Substitutions in a minibinder against adenylate cyclase

The target was an adenylate cyclase, with the sequence: MARNIEIKARVPNIDALRERAAALASGDAPLVYRQQDHFYDVPRGRLKLRQFEDGTPAELIFYQRDDRDGPKVSFYQRCPVANPHATHALLAAALGTRGIVTKERTVYLAGRTRIHLDRVDGLGDFVELEVVLAQDDEEAIGEAEALDIFSKLGVSDTDLVPHAYVDLLQEQVTT

The starting design was a 64-residue minibinder: SNSSSGGSGEERERQREIAKISRELAEATEIYERMAAEGTLTPMRARIFKQHKQRLIDRIEELQ

Structure prediction before any mutation:
Amino acid sequence: MARNIEIKARVPNIDALRERAAALASGDAPLVYRQQDHFYDVPRGRLKLRQFEDGTPAELIFYQRDDRDGPKVSFYQRCPVANPHATHALLAAALGTRGIVTKERTVYLAGRTRIHLDRVDGLGDFVELEVVLAQDDEEAIGEAEALDIFSKLGVSDTDLVPHAYVDLLQEQVTT
Amino acid sequence: SNSSSGGSGEERERQREIAKISRELAEATEIYERMAAEGTLTPMRARIFKQHKQRLIDRIEELQ
């Protein structure tokens, strides 16, 4: 399994964050995706089928990550999916569905860090960092790099979000 | 693997790993010290630094 260091926060002013993210990306144009993730009921971790509106190939993604405020390790595996509609039908029938997350994601690249600005349908605006670790990297340096970038983006500790979007959406429904 | 270099190869690899982790500890420390100088090392971030520093120290001690 591959490893990322990940950290997420709410974004009260997305325009200000775009400017700071663009500065860290050294002027490279960001990539913008409209994506939909279907989540399935699994006994461990999270399993999702990610689909894109622009024809980007769909992926089935398994990942494990602790829910905490600070930077954390995410272990993941990905599998490209040629037939996402049939795959969804099979997985929904076999496992049941947990929920759907639909968002617009803007990606800025700052070295080995992906800065994701997410406009999540039904939840609002978020920033998520993914520091991509090489096989031989210690997690602690990636965690330090993630916090360094968050400080340069001006992210407050009080805005940190430990939970996945699907969990946050589910909490809204059950109230 | 070459069995003629097994014992000395294992010691060189262990020392290489210690050197790599020590360098990463130094790099992480520089980041957190910069955050402290800039006023962005909050109590939560300082706790994270302390935990990460100890984890790297423990890793080095395990290899020695």

All structures and binding outcomes described here were computed, and none was measured.

The starting design laid two helices against an acidic target helix and its neighboring loops. On binder helix 1, E24, I31, Y32 and M35 covered a nonpolar strip formed by target I141, A144 and L147, and R34 paired with target D148. Binder E17 and E24 lay near like charges, target E138 and D137 respectively. On helix 2, R45 and R55 formed salt bridges with target D157 and E143, I48 rested on target L147, and H52 and L56 met target A140.

Round 1. R45E+I48L left computed binding about level. The binder adopted a different pose, however: E45 paired with target R114 where arginine had paired with D157, and residue 48 moved from target L147 to target L31 and V107. The result therefore said little about tolerance at the original site, and the starting design remained the current lead.

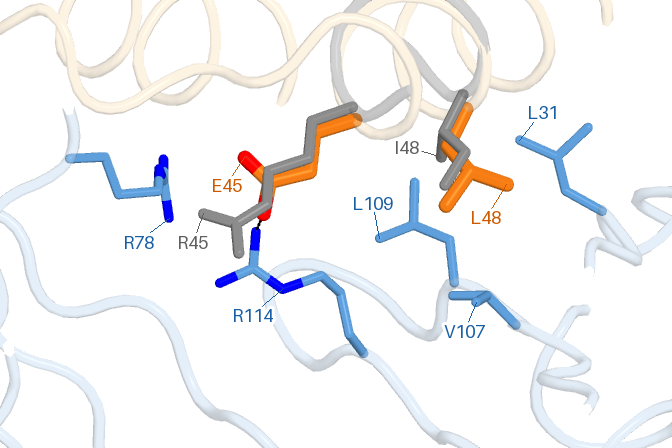
R45E+I48L near target L31, V107 and R114, with the old binder laid onto the new pose, old side chains gray, new ones orange and target residues blue. Here and below, any dashes link polar atoms that lie close in one sampled model; only those that persist from model to model count as bonds in the text.

Round 2. With E24Y+R45K, the modelled interface held steady, and the variant was not kept. Y24 replaced a like-charge approach to target D137 with a hydrogen bond. K45 preserved the salt bridge to target D157 and hydrogen-bonded to target S151 instead of the V155 backbone, suggesting that lysine could stand in for arginine.

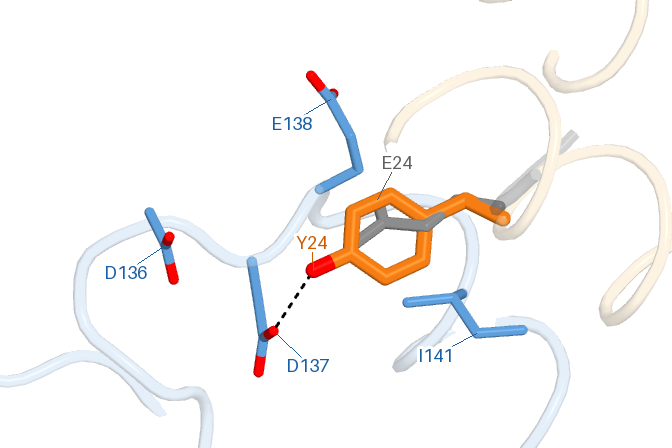
E24Y beside target D136, D137, E138 and I141.

Round 3. T40N+R45N+I48K sent computed binding down. No reliable pose emerged, so any explanation rested on the old contacts. Binder T40 had only grazed target S151, but N45 removed the charge that paired with target D157, and K48 put a charge where isoleucine had covered target L147. Either could have been costly.

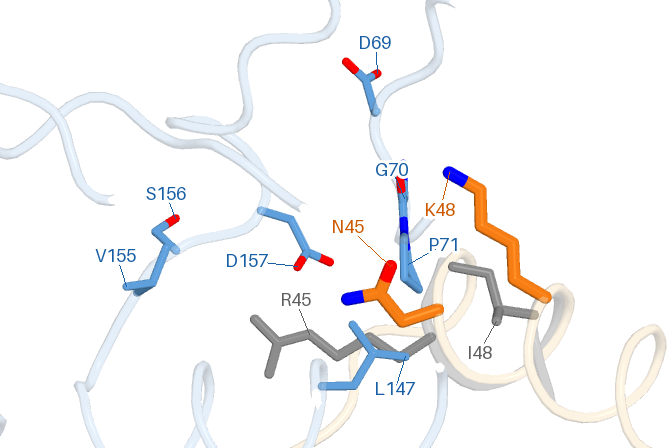
R45N+I48K laid onto the earlier pose, near target P71, L147, V155 and D157.

Round 4. The modelled interface deteriorated with E24D+I31M+I48N, and the binder could not be placed with confidence. Binder I31 had lain against target A144, E145 and D148, and I48 against target L147. A flexible methionine and a polar asparagine may have covered that surface less well, although their effects could not be separated.

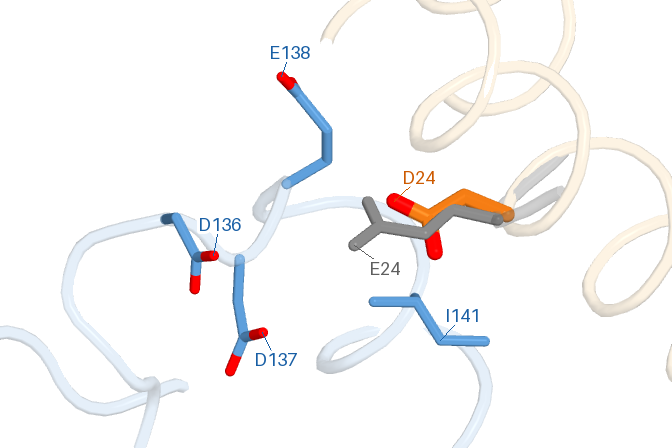
E24D laid onto the earlier pose, beside target D137, E138 and I141.

Round 5. Y32N+H52K lowered computed binding and gave no dependable pose. The binder lost two rings: Y32 from target A144 and L147, and H52 from target A140 and E143, including a hydrogen bond to E143. Asparagine and lysine were plausibly poor partners for the nonpolar parts of this surface.

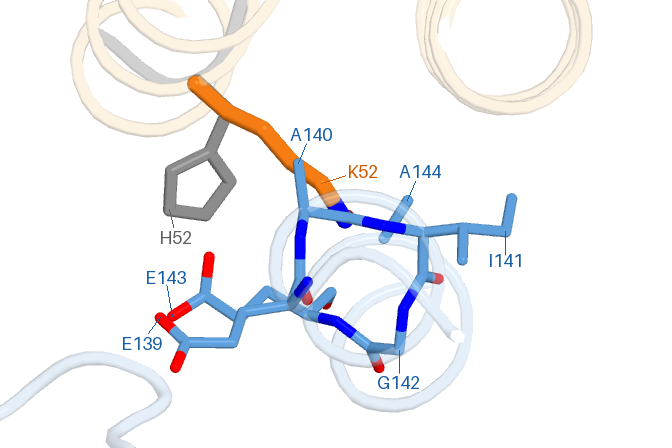
H52K laid onto the earlier pose, near target A140, E143 and A144.

Round 6. Computed binding went down with H52K+R55W, again leaving the pose uncertain. Tryptophan could not reproduce the salt bridge from binder R55 to target E143. H52K had now appeared in two losses, hinting that lysine fitted poorly over target A140, but it was never tested alone.

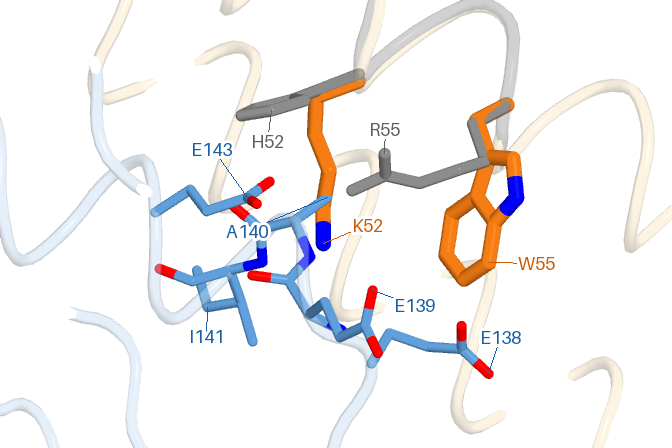
H52K+R55W laid onto the earlier pose, near target E138, A140 and E143.

Round 7. Under R45W+H52Y, the modelled interface deteriorated and no convincing placement was found. W45 gave up the charge that complemented target D157, while Y52 brought a larger ring to the position over target A140. Lost pairing and crowding were both possible causes.

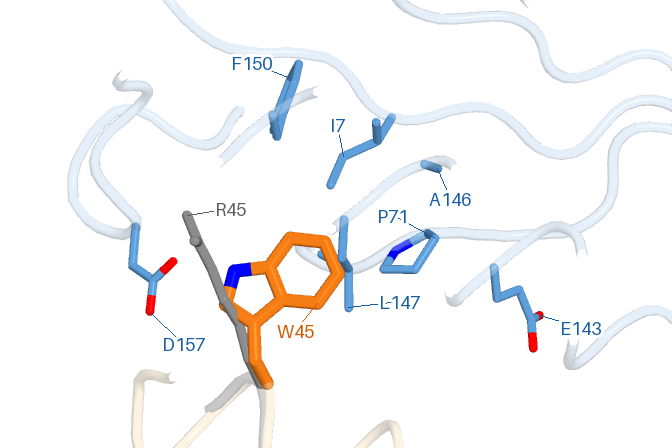
R45W laid onto the earlier pose, among target P71, L147, F150 and D157.

Round 8. E27R+L56I raised computed binding, and the variant became the current lead. Binder E27 had scarcely reached target I141, whereas R27 lay against it. I56 lost leucine's contacts with target E138 and A140, and binder M35 gained one with target D148. Exchanging an acid for a long basic side chain probably suited this acidic surface, though neither substitution was isolated.

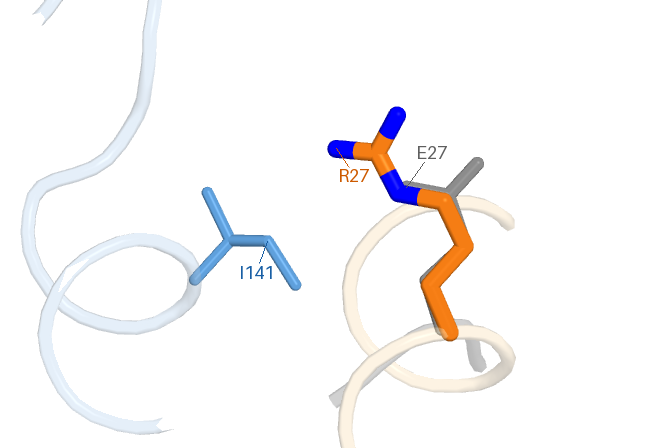
E27R beside target I141.

Round 9. With E24M+A28Y, computed binding fell. M24 kept contact with target E138 and I141 while removing a negative charge near D137. Y28 rested on target A144, which alanine had only brushed. Binder Y32 lost its hold on target A144 and L147, and binder F49 took up those contacts. The bulk at position 28 may have disturbed the fit, outweighing a new salt bridge from binder K20 to target D136.

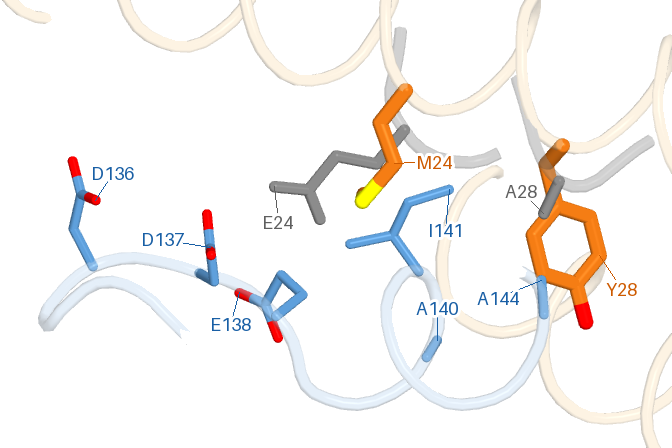
E24M+A28Y near target D137, E138, I141 and A144.

Round 10. F49L+H52A improved the modelled interface greatly, and both substitutions were carried forward. In the previous lead, F49 had made no consistent target contact; L49 now sat on target A144 and L147. A52 still touched target A140 with much less bulk. Together, the smaller side chains may have let helix 2 settle more snugly. Binder K20 also gained a salt bridge to target D137, and R34 reached target S151 and K152, while binder E24, I31 and Y32 each gave up some packing.

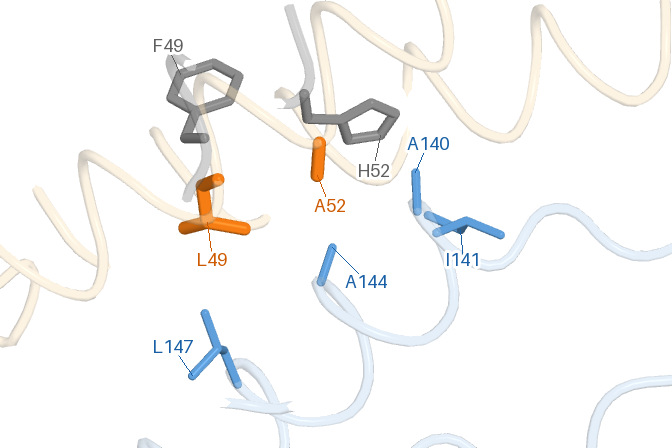
F49L+H52A against target A140, I141, A144 and L147.

Round 11. Computed binding went up with E17M+E24D+I56L, making this variant the current lead. M17 touched target D136 and removed the like charge near E138. The shorter D24 stayed on target I141 without approaching D137 closely. The restored L56 met target E138 and A140, where isoleucine had by then rested on A140 and I141, and binder R16 gained a salt bridge to target D136. Reduced repulsion was a plausible contributor.

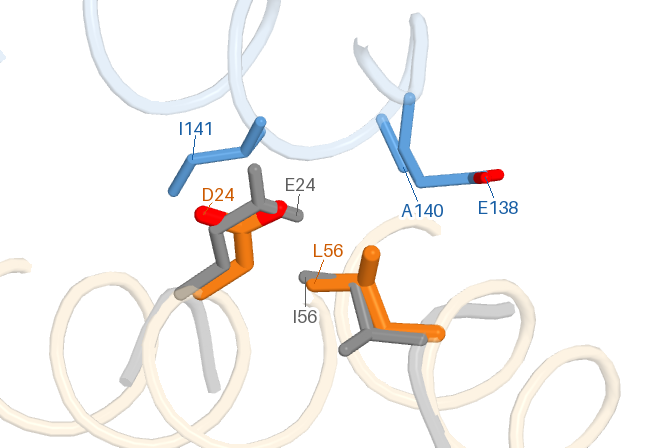
E24D+I56L near target E138, A140 and I141.

Round 12. R34S+M35Q made little difference to computed binding, so the current lead stood. S34 lost arginine's salt bridge to target D148 and hydrogen bond to S151, but also its proximity to the positive target K152. Q35 hydrogen-bonded to the target L147 backbone, replacing methionine's packing there, and binder T40 bonded to target S151. Gains and losses may have cancelled.

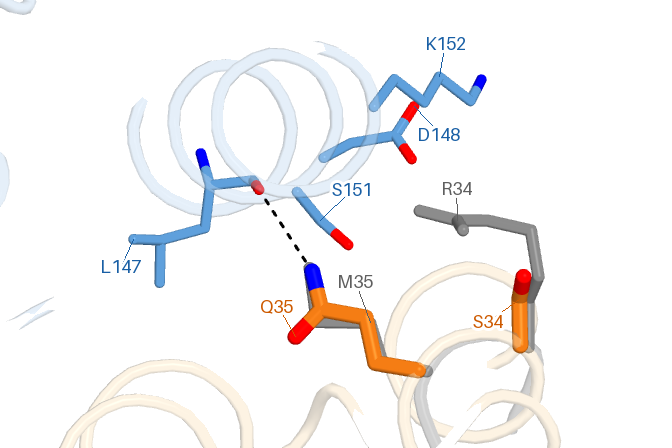
R34S+M35Q near target L147, D148, S151 and K152.

Round 13. The modelled interface neither improved nor deteriorated appreciably with R34S+K53M, which was set aside. Binder position 53 had no lasting target contact before or after. S34 again lost arginine's contacts as binder T40 bonded to target S151, suggesting that the R34 salt bridge was dispensable.

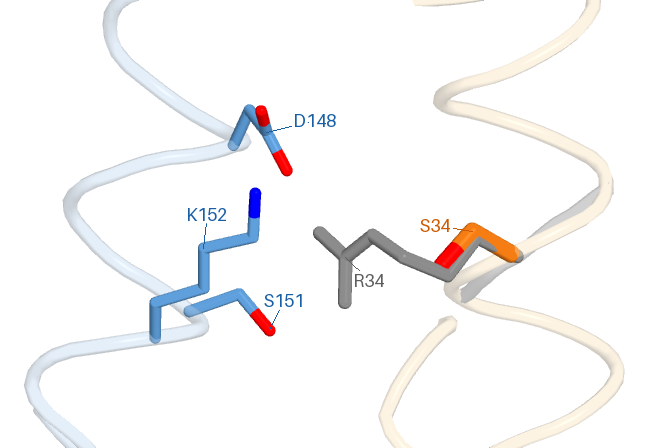
R34S beside target D148, S151 and K152.

Round 14. After R45K+L56I, computed binding stayed about the same, and the current lead was retained. K45 lost the hydrogen bond to the target V155 backbone but kept the D157 salt bridge, apparently the more useful interaction. I56 stayed on target A140 and traded E138 for I141.

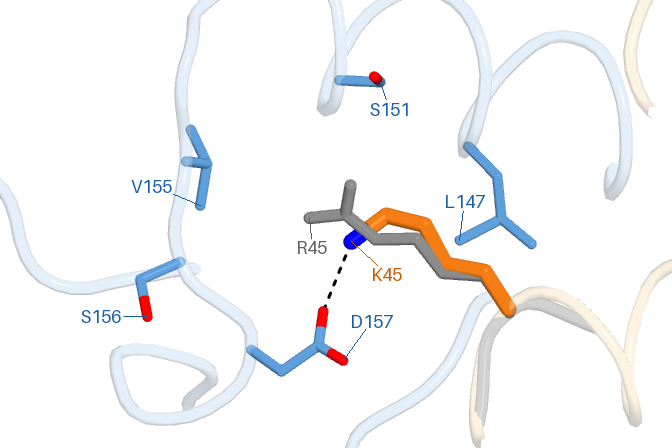
R45K near target L147, S151, V155 and D157.

Round 15. A28R+L56F drove computed binding sharply down, with no trustworthy pose. Binder A28 had lightly touched target I141 and A144, and arginine probably lacked room there, consistent with the loss involving Y28. Phenylalanine at position 56 could also have crowded target E138 and A140.

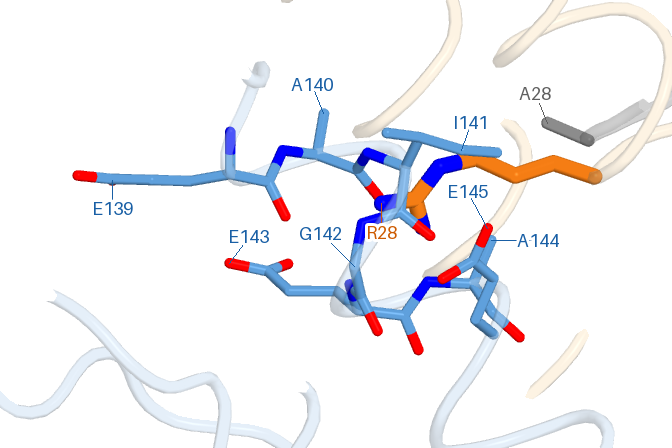
A28R laid onto the earlier pose, near target A140, I141, A144 and E145.

Round 16. The modelled interface deteriorated with D24P+R27E. Binder R27 had by now formed a salt bridge with target E145, despite lying near target R112; E27 lost that bridge and most of the contact with target I141. P24 still touched I141, but proline can distort a helix, which might explain why binder R16, K20 and I21 lost contacts with the target D136 to E138 loop.

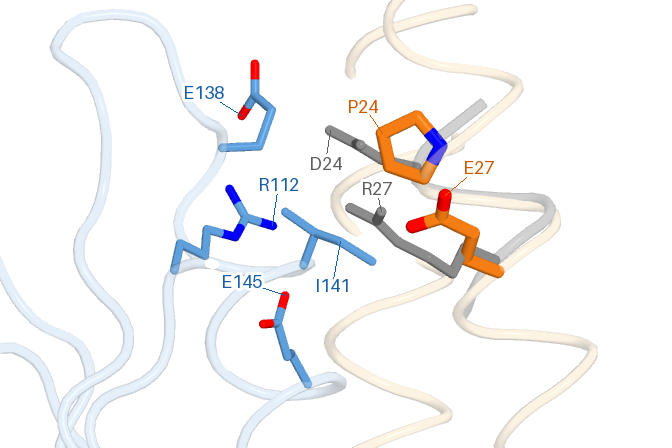
D24P+R27E near target R112, E138, I141 and E145.

Round 17. I21V+D24Q left computed binding essentially unchanged and was not adopted. V21 still rested on target E138, and Q24 on target I141. Binder position 24 thus seemed to need no negative charge.

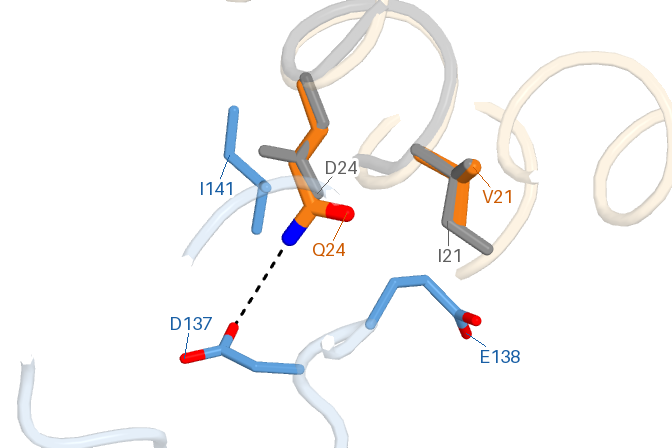
I21V+D24Q beside target D137, E138 and I141.

Round 18. With K20R+M44F, the modelled interface was on a par with that of the current lead, which was kept. F44 added target D69 and G70 to methionine's contacts with D157 and L160. R20 exchanged the salt bridge to target D137 for a hydrogen bond to the D136 backbone, and binder R16 lost its salt bridge. Broader packing may have offset the lost charge pairs.

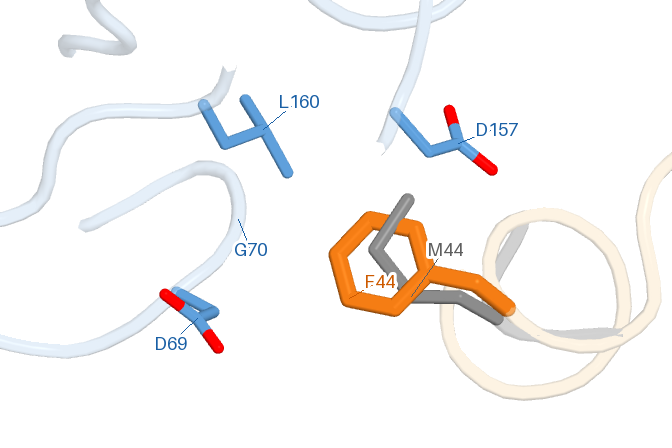
M44F among target D69, G70, D157 and L160.

The best design overall came from round 11. It differed from the start by E17M+E24D+E27R+F49L+H52A, and its computed binding was far higher. Its sequence was: SNSSSGGSGEERERQRMIAKISRDLARATEIYERMAAEGTLTPMRARILKQAKQRLIDRIEELQ

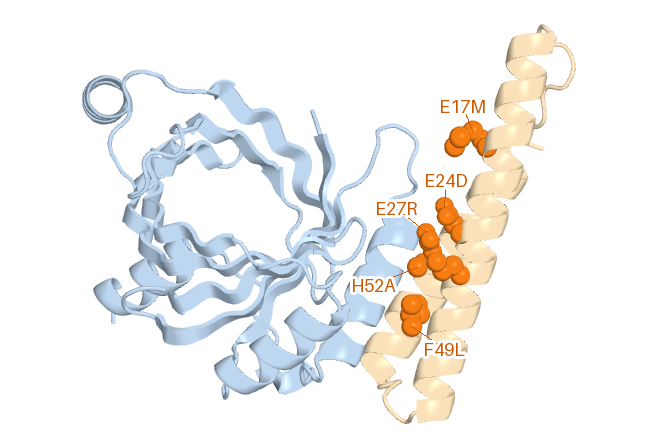
The final complex, with the target pale blue, the binder pale orange and side chains that differ from the start as orange spheres.

The predictions favored a binder that covered the target's A140, I141, A144 and L147 strip with closely fitting nonpolar side chains. Binder I31, M35, I48, L49 and L56 provided this cover, with alanine at positions 28 and 52; L49 and A52 together brought the largest gain.

Around that core, the predictions favored positive side chains facing the target's acids: arginine or lysine at binder position 45 for D157, R27 for E145, R55 for E143, and R16, K20 and R59 for the D136 to E138 loop. Uncharged M17 suited the edge of that loop, while binder positions 21, 24, 34 and 44 allowed some variety. Features to avoid, inferred from combined substitutions, were bulk at 28 or 52, polar residues at 48, uncharged replacements at 45 or 55, an acid at 27 and proline at 24.